Fitting an Antibody to an Ig-like Domain

A phenylalanine lay on a strand of the target, an Ig-like domain-containing protein, in a nonpolar patch bordered by charged loops. The binder was an antibody Fv, numbered here sequentially along each chain. All structures and binding effects came from prediction, so they are presumably sensible estimates, but none was measured.

Target sequence: CSSLPYRSRLRQEDSPPRIVEHPSDLIVSKGEPATLNCKAEGRPAPTVEWYKDGERVETDRDNPRSHRMLLPSGSLFFLRIVHGRRSKPDDGSYVCVARNYLGEAVSHNASLEVASKYSFPPLLQVIGACGDH

Starting design: VH: QVQLVQSGAEVKKPGASVKVSCKASGYTLNKYLIHWVRQAPGQRLEWMGWIVPEYDIAKYSQKFQGRVTITRDTSASTAYMELSSLRSEDTAVYYCAGNSLSGSYGRAFAYWGQGTLVTVSS VL: DIQMTQSPSTLSASVGDRVTITCRASQSIDDDLAWYQQKPGKAPKLLIYDASSLASGVPSRFSGSGSGTEFTLTISSLQPDDFATYYCQQNLLVYATFGQGTKVEIK

Modelled complex:
């Protein structure tokens, strides 16, 4: 204890970020909710940001009216998936990035794809509909 | 069928708080977005805020920020709206309303509670 | 914030009349617009969602149209049960904004 520099001794307990839960690929319908998971560990607790196709994702931490919400865990929750005629769509390739003063960790890529509302043929809809209320 | 059933009418004095409940029946609260809307006598519908019960995320209208708190108890299938520092102009009918997370009505408020009259008078 | 303006504020009509109510948004809301009917002492009832889609159980005499900033609700042949106040609502954003209402009265 007394043989170590003050600064070195205080930092022995700190650790760089690590992603312990990575986002998975999603296929969702327009207007439906969705969640891209991300959980990071580190000391001090890392901050999490999301990137879509290399650009930082705007969340409710930037704009309280955003449809994308950064959960306390670091996961990205979409209130309603946007796949627009003229708006910026939500489909794309996502990563979460966790940072503290010791470094950063980057998750695996996860694709978010927007599907049509009617994902099965009309005949298959009749066959499969009775159990799906 | 989805039903939203609200607590009964309240009479309050200025400066008090009121907490209105909204119980969902027919299935679990976590499958909805729950909104709170009020209507003063002769006035338009006024959105106050909403909650995503699954993640316990609530957002509020700027007008009510700091005075309104929206919470939920998932085991009771119930959402709550609490309005503090009541004034006479807070006299209104308060509604809860819902849309399904996976519902066919888009983001429209397809399900409404019956309304709760809150009267604020000295 | 997106402001919603309805016209007219009050409309007098007879049973059998064709009734048209308009709703204007202060900026484009695509087709994220709903129409509600409200009778005195009752909660609003959803009529139209996504600008033109008829909600379950709503009579086919009700129809909605429009996109962007201009929207209409049409009642093709007014019935006694249709005398009520009608509200439009934008739901494009994570918050909602209602129009001021249009009261449809017996002429």
């Amino acid at each position: 204890c007394s043989s170590l520099p003050y600064r070195s001794r205080l930092r022995q307990e700190d650790s760089p970020p690590r992603i312990v839960e990575h986002p998975s690929d999603l296929i969702v319908s327009k207007g439906e909710p969705a969640t891209l998971n991300c959980k990071a560990e580190g000391r001090p607790a890392p901050t999490v940001e999301w990137y879509k196709d290399g650009e930082r994702v705007e969340t409710d931490r930037d704009n309280p009216r955003s449809h994308r919400m950064l959960l306390p865990s670091g996961s990205l929750f979409f209130l309603r998936i946007v796949h627009g005629r003229r708006s910026k769509p939500d489909d794309g390739s996502y990563v979460c990035v966790a940072r503290n003063y010791l470094g950063e960790a980057v998750s695996h890529n996860a694709s978010l794809e927007v599907a049509s509302k009617y994902s099965f043929p009309p005949l298959l809809q009749v066959i499969g509909a009775c159990g799906d209320h | 069928q989805v039903q939203l059933v609200q607590s009964g009418a309240e009479v309050k004095k200025p400066g008090a708080s009121v907490k209105v409940s909204c119980k969902a029946s027919g299935y679990t609260l976590n499958k909805y977005l729950i909104h709170w809307v009020r209507q003063a006598p002769g006035q338009r519908l006024e959105w106050m805020g909403w909650i995503v019960p699954e993640y316990d995320i609530a957002k509020y209208s700027q007008k009510f920020q700091g005075r309104v708190t929206i919470t939920r108890d998932t085991s009771a299938s119930t959402a709550y709206m609490e309005l503090s520092s009541l004034r006479s102009e807070d006299t209104a009918v308060y509604y809860c309303a819902g849309n399904s997370l996976s519902g066919s009505y888009g983001r429209a408020f397809a399900y409404w509670g019956q309304g709760t009259l809150v009267t604020v008078s000295s | 914030d997106i402001q919603m303006t309805q016209s007219p504020s009050t409309l007098s009509a007879s049973v059998g009349d064709r009734v048209t109510i308009t709703c204007r948004a202060s900026q484009s809301i695509d087709d994220d617009l709903a129409w509600y009917q409200q009778k005195p002492g009752k909660a609003p009832k959803l009529l139209i969602y996504d600008a033109s889609s008829l909600a379950s159980g709503v009579p086919s005499r009700f129809s909605g149209s429009g996109s962007g900033t201009e929207f209409t609700l049409t009642i093709s042949s007014l019935q006694p049960d249709d005398f009520a106040t009608y509200y439009c609502q934008q739901n494009l954003l994570v918050y909602a904004t209602f129009g001021q209402g249009t009261k449809v009265e017996i002429k």

In the starting model, the heavy chain covered target Met69, Leu71, Phe77 and Leu79, while salt bridges reached target Asp60 and Arg80. Each step altered the working design, meaning the best so far, and replacements were carried forward only if they improved on it.

Step 1 made heavy-chain Gly103Glu + light-chain Ser28Glu, where the original residues grazed target Glu32 and Arg86, respectively. The change decreased predicted affinity. No reliable pose emerged, so repulsion between the new heavy-chain glutamate and target Glu32 remained a conjecture.

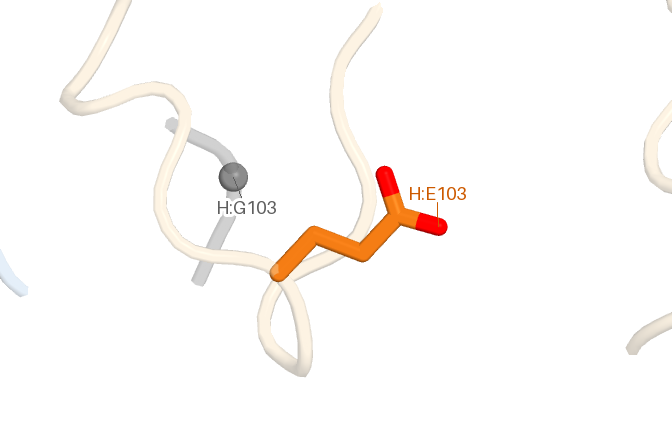
Heavy-chain Gly103Glu, with the old residue gray and the new orange; target residues, blue elsewhere, are too distant to be drawn. Here and below, any dashes link polar atoms that lie close in one sampled model; the text counts only contacts that most of the models share.

Step 2 made heavy-chain Asn99Gly + light-chain Tyr95Phe. The asparagine had no consistent target contact, and the tyrosine rested against target Arg65. The binder showed a computed gain in affinity, and both replacements entered the working design. Phenylalanine kept the packing, suggesting that the hydroxyl was dispensable, and heavy-chain Arg107 gained a hydrogen bond to the backbone of target Leu79. Glycine may have let its loop settle differently, but neither replacement was tested alone.

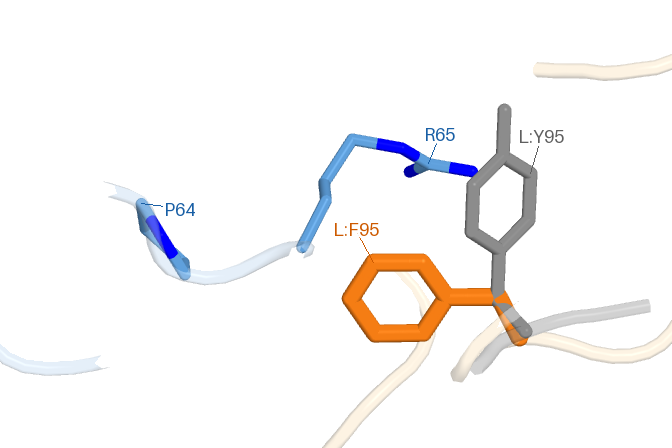
Light-chain Tyr95Phe beside target Pro64 and Arg65.

Step 3, light-chain Leu92Asp, replaced a leucine that brushed target Arg80. According to the model, it likely had little effect on binding, and it was not kept. The aspartate formed a salt bridge with target Arg65, light-chain Asp30 formed another with target Arg85, and light-chain Leu93 met target His67 and Arg80. The cost of stripping water from charged groups may have offset these additions.

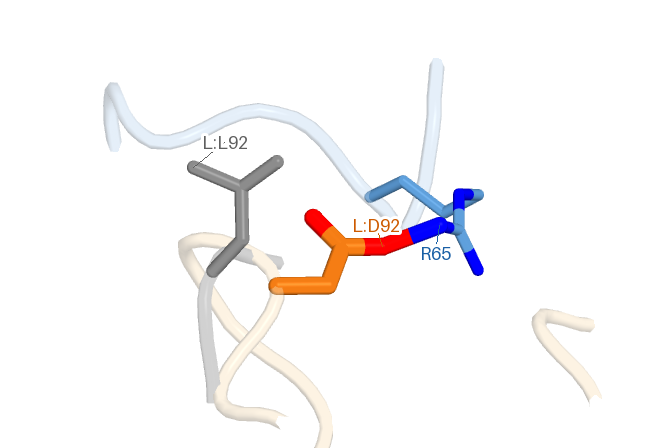
Light-chain Leu92Asp near target Arg65, with the old binder laid onto the new pose.

Step 4, heavy-chain Lys59Arg, replaced a lysine that formed a salt bridge with target Asp60 and lay against target Met69. The variant's predicted binding paralleled that of the working design, so lysine stayed. Arginine preserved the bridge without the packing, which suggested that positive charge was the more important feature.

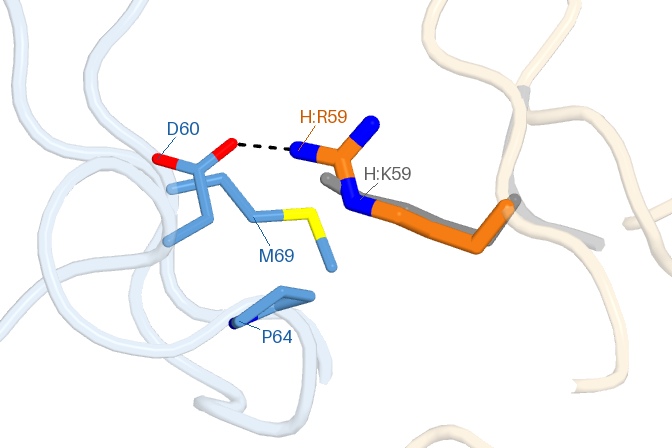
Heavy-chain Lys59Arg with target Asp60, Pro64 and Met69.

Step 5 made heavy-chain Lys59Glu + light-chain Leu92Phe, altering the partner of target Asp60 and the leucine bordering target Arg80. The prediction, in short, was much worse binding. The complex could not be modelled with confidence. Placing a carboxylate opposite target Asp60 was a plausible cause, although the bulkier phenylalanine may have contributed.

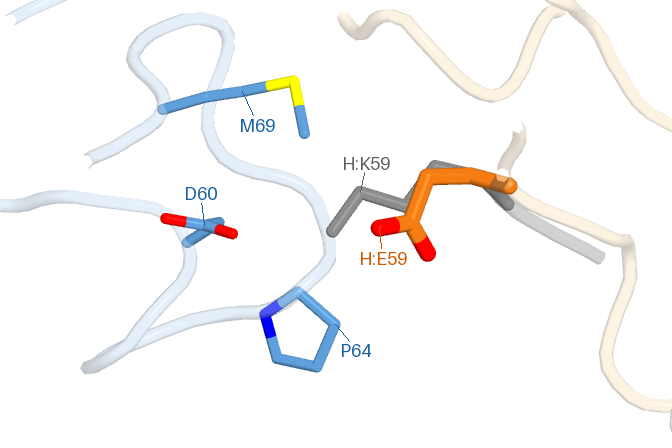
Heavy-chain Lys59Glu with target Asp60, Pro64 and Met69.

Step 6, heavy-chain Ile57Leu, changed a residue lying on target Met69 and Leu71. The predicted outcome was a gain of affinity, and the replacement was kept. Leucine still touched target Met69 but exchanged target Leu71 for Phe77. Because the two side chains are isomers, the benefit probably came from shape, with a branch farther from the backbone fitting the patch better.

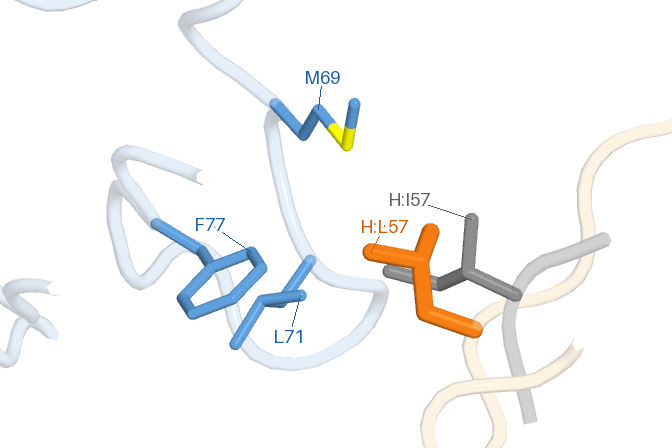
Heavy-chain Ile57Leu among target Met69, Leu71 and Phe77.

Step 7 made heavy-chain Ser102Gly + light-chain Val94Ile. The serine skimmed target Glu32 and Pro33, and the valine pressed against target Met69. The pair lowered computed affinity. Glycine retained the faint contacts, whereas isoleucine met target Arg65 and Leu79 instead of Met69. Either the altered packing or a looser heavy-chain loop could have been responsible.

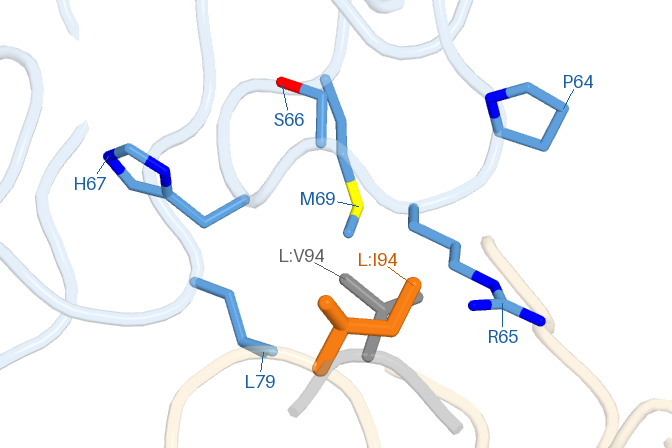
Light-chain Val94Ile near target Arg65, His67, Met69 and Leu79.

Step 8, heavy-chain Lys59Trp, put an aromatic ring in place of the lysine contacting target Asp60 and Met69. The binder showed a large loss in predicted affinity. Tryptophan lay against target Arg61 and Met69, and the pose shifted. The backbone of heavy-chain Ala58 gained a hydrogen bond to target Arg61, but the bridge to target Asp60 vanished, and light-chain Asp1 and Phe95 both lost target Arg65. Lost charge and added bulk probably acted together.

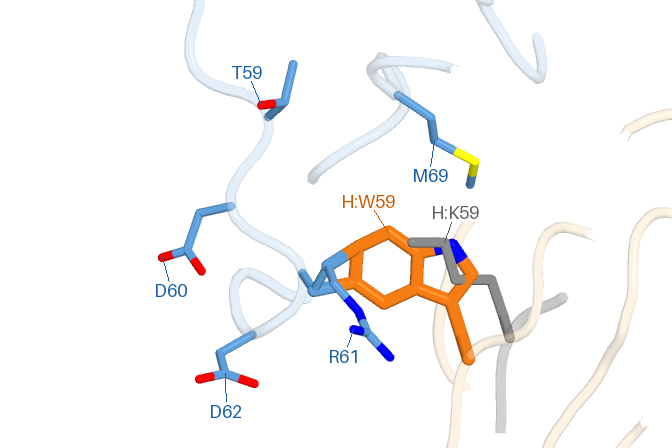
Heavy-chain Lys59Trp beside target Asp60, Arg61 and Met69.

Step 9 made heavy-chain Tyr55Glu + light-chain Phe95Tyr. The original tyrosine hydrogen-bonded to target Thr35 and covered target Leu71 and Phe77, while the phenylalanine touched target Arg65. By the model's account, the pair likely diminished binding greatly. No trustworthy pose resulted. A charge facing the nonpolar patch was a likely cause, though the step also reversed part of an earlier favorable pair.

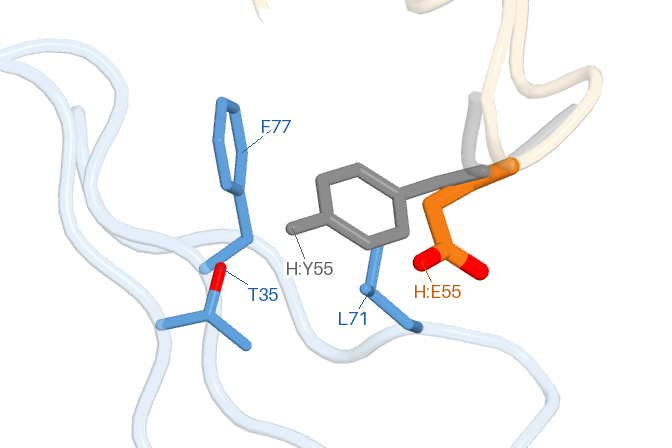
Heavy-chain Tyr55Glu with target Thr35, Leu71 and Phe77.

Step 10 made heavy-chain Trp50Met + light-chain Val94Arg. Both original residues touched target Met69, and the tryptophan also reached target Leu79. In predicted binding, the variant fell far below the working design. Methionine kept only target Leu79, while arginine lay along target Arg65 and His67, hydrogen-bonding to the former's backbone. Heavy-chain Lys59 also lost its packing against target Asp60. Uncovering target Met69 from two sides probably outweighed the new contacts.

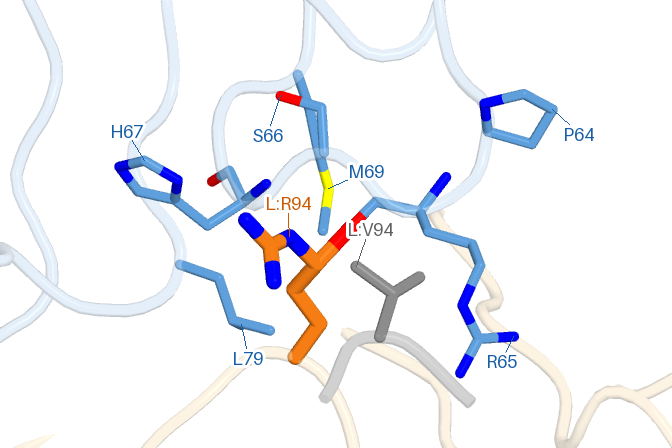
Light-chain Val94Arg near target Arg65, His67 and Met69.

Step 11 made heavy-chain Tyr55Phe + heavy-chain Lys59Gln, removing the hydroxyl near target Thr35 and the charge paired with target Asp60. Briefly, much weaker binding was expected. The pose was uncertain, but the result suggested that at least one of these polar interactions mattered considerably.

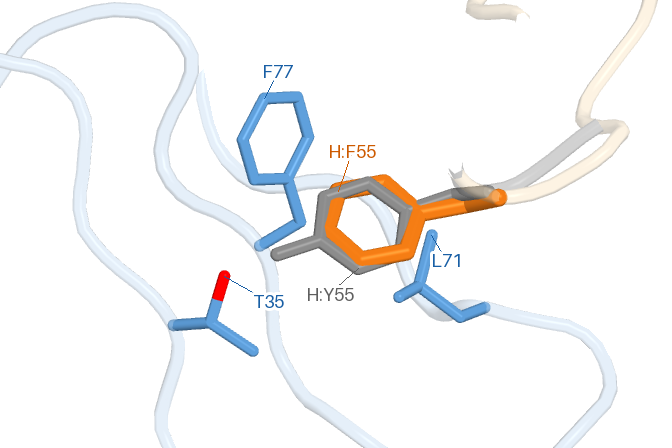
Heavy-chain Tyr55Phe with target Thr35, Leu71 and Phe77.

Step 12, heavy-chain Tyr55Asp, changed only the tyrosine contacting target Thr35, Leu71 and Phe77. The computed outcome was a large loss of affinity. No dependable pose was found, but a short carboxylate presumably could not replace a ring lying across nonpolar side chains.

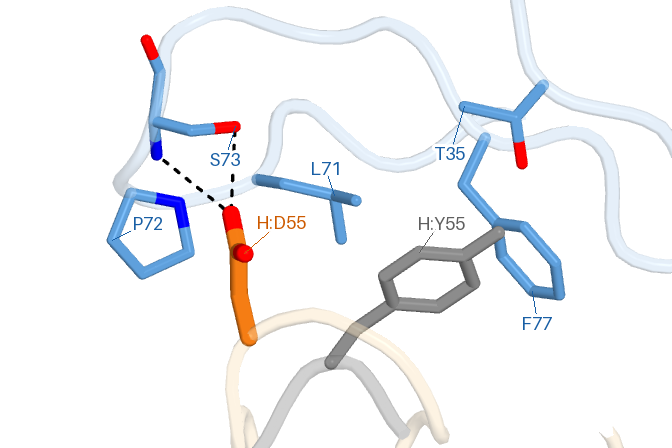
Heavy-chain Tyr55Asp among target Thr35, Leu71, Pro72, Ser73 and Phe77.

Step 13 made heavy-chain Gly103Ser + light-chain Asn91Met. The glycine grazed target Glu32, and the asparagine's backbone hydrogen-bonded to target Arg80. The change increased predicted affinity, and both replacements were kept. Serine still only grazed target Glu32, while methionine lost the hydrogen bond and lightly touched target Leu79 and Arg80. These contacts did not explain the gain.

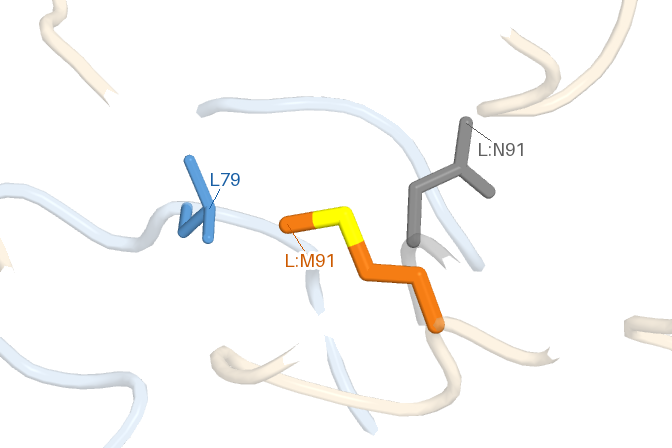
Light-chain Asn91Met beside target Leu79.

Step 14, heavy-chain Leu33Glu, replaced a leucine seated against target Leu79. Afterward the binder showed a steep loss in modelled affinity. Glutamate scarcely reached target Leu79, heavy-chain Lys59 lost packing against target Asp60, and the backbone of light-chain Leu92 lost a hydrogen bond to target Arg80. A charge seemed poorly suited to this hydrophobic contact.

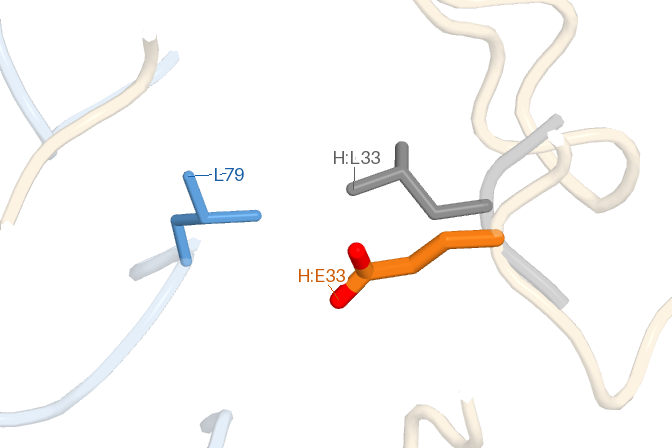
Heavy-chain Leu33Glu beside target Leu79.

Step 15 made heavy-chain Ser103Arg + light-chain Met91Leu. The serine had slight contact with target Glu32, as did the methionine with target Leu79 and Arg80. The model indicated that binding was likely unchanged, and neither was kept. Arginine lay against target Gly31 and Glu32 but approached the like charge of target Arg80. The leucine's backbone hydrogen-bonded to target Arg80, while heavy-chain Trp50 lost target Leu79. Gains and losses may have cancelled.

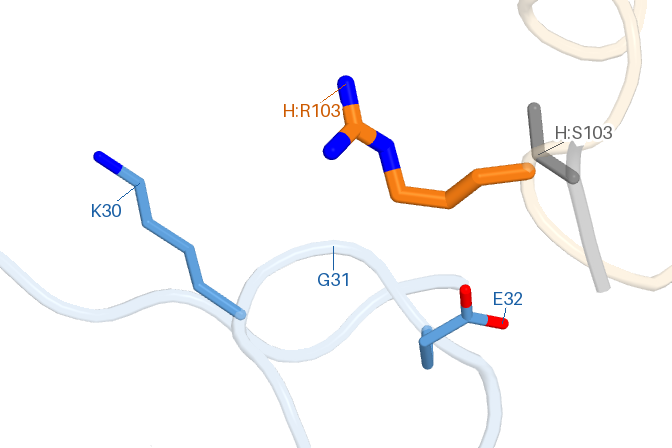
Heavy-chain Ser103Arg near target Lys30, Gly31 and Glu32.

Step 16 made heavy-chain Leu33Ser + heavy-chain Leu101Ile. The first leucine rested on target Leu79, and the second brushed target Glu32, Pro33 and Leu79. The variant's computed binding greatly underperformed that of the working design. Isoleucine settled against target Pro33 and light-chain Phe95 reached target Pro64, but serine made no lasting contact. As in step 14, lost packing on target Leu79 was the likely cause, although here it was not isolated.

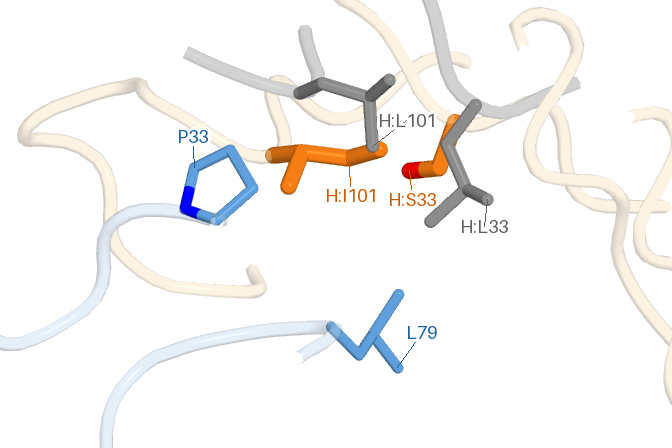
Heavy-chain Leu33Ser + heavy-chain Leu101Ile with target Pro33 and Leu79.

Step 17, heavy-chain Arg107Asn, replaced an arginine that hydrogen-bonded to the backbone of target Leu79 and lay against the similarly charged target Arg80. In brief, better binding was predicted, and the replacement was kept. Asparagine hydrogen-bonded to target Arg80, as did the backbone of heavy-chain Leu101, which also packed against target Pro33. Target Arg80 lost its salt bridge with light-chain Asp32 and its hydrogen bond to the light-chain Leu92 backbone. Relief of repulsion and the new contacts apparently outweighed these losses.

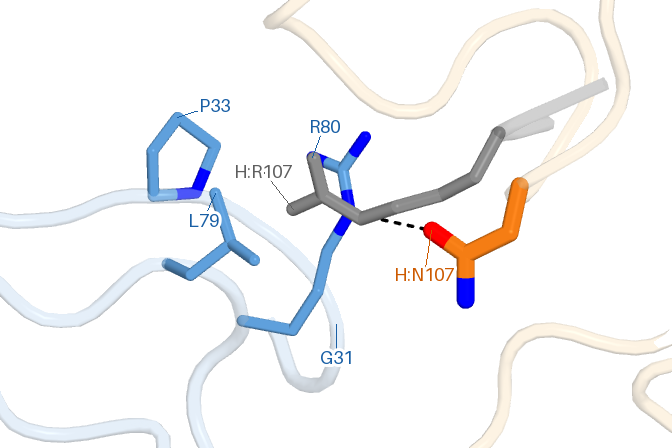
Heavy-chain Arg107Asn among target Gly31, Pro33, Leu79 and Arg80.

This working design was the best overall, with a confidently modelled interface and far better predicted binding than the start. It carried heavy-chain Ile57Leu + Asn99Gly + Gly103Ser + Arg107Asn and light-chain Asn91Met + Tyr95Phe.

Final design: VH: QVQLVQSGAEVKKPGASVKVSCKASGYTLNKYLIHWVRQAPGQRLEWMGWIVPEYDLAKYSQKFQGRVTITRDTSASTAYMELSSLRSEDTAVYYCAGGSLSSSYGNAFAYWGQGTLVTVSS VL: DIQMTQSPSTLSASVGDRVTITCRASQSIDDDLAWYQQKPGKAPKLLIYDASSLASGVPSRFSGSGSGTEFTLTISSLQPDDFATYYCQQMLLVFATFGQGTKVEIK

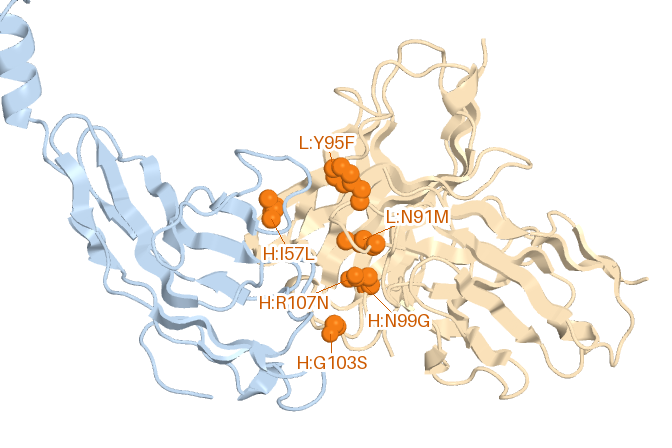
The final complex, with the target pale blue, the binder pale orange and the side chains that differ from the start as orange spheres.

The predictions favored close nonpolar cover over target Met69, Leu71, Phe77 and Leu79, supplied by heavy-chain Leu33, Trp50, Val52, Tyr55 and Leu57 and light-chain Val94. The tyrosine offered both a ring for this patch and a hydrogen bond to target Thr35. Around the patch, they favored lysine or arginine at heavy-chain position 59, opposite target Asp60, and a neutral hydrogen-bonding side chain at heavy-chain position 107, opposite target Arg80. In the final model, light-chain Phe95 lay against target Arg65 and heavy-chain Ser103 hydrogen-bonded to target Glu32, though neither had its benefit isolated.

The predictions disfavored acidic residues at heavy-chain positions 33 and 55, a bulky neutral ring at heavy-chain position 59, and paired replacements that took nonpolar side chains off target Met69. Extra salt bridges at the rim did not by themselves bring a predicted gain.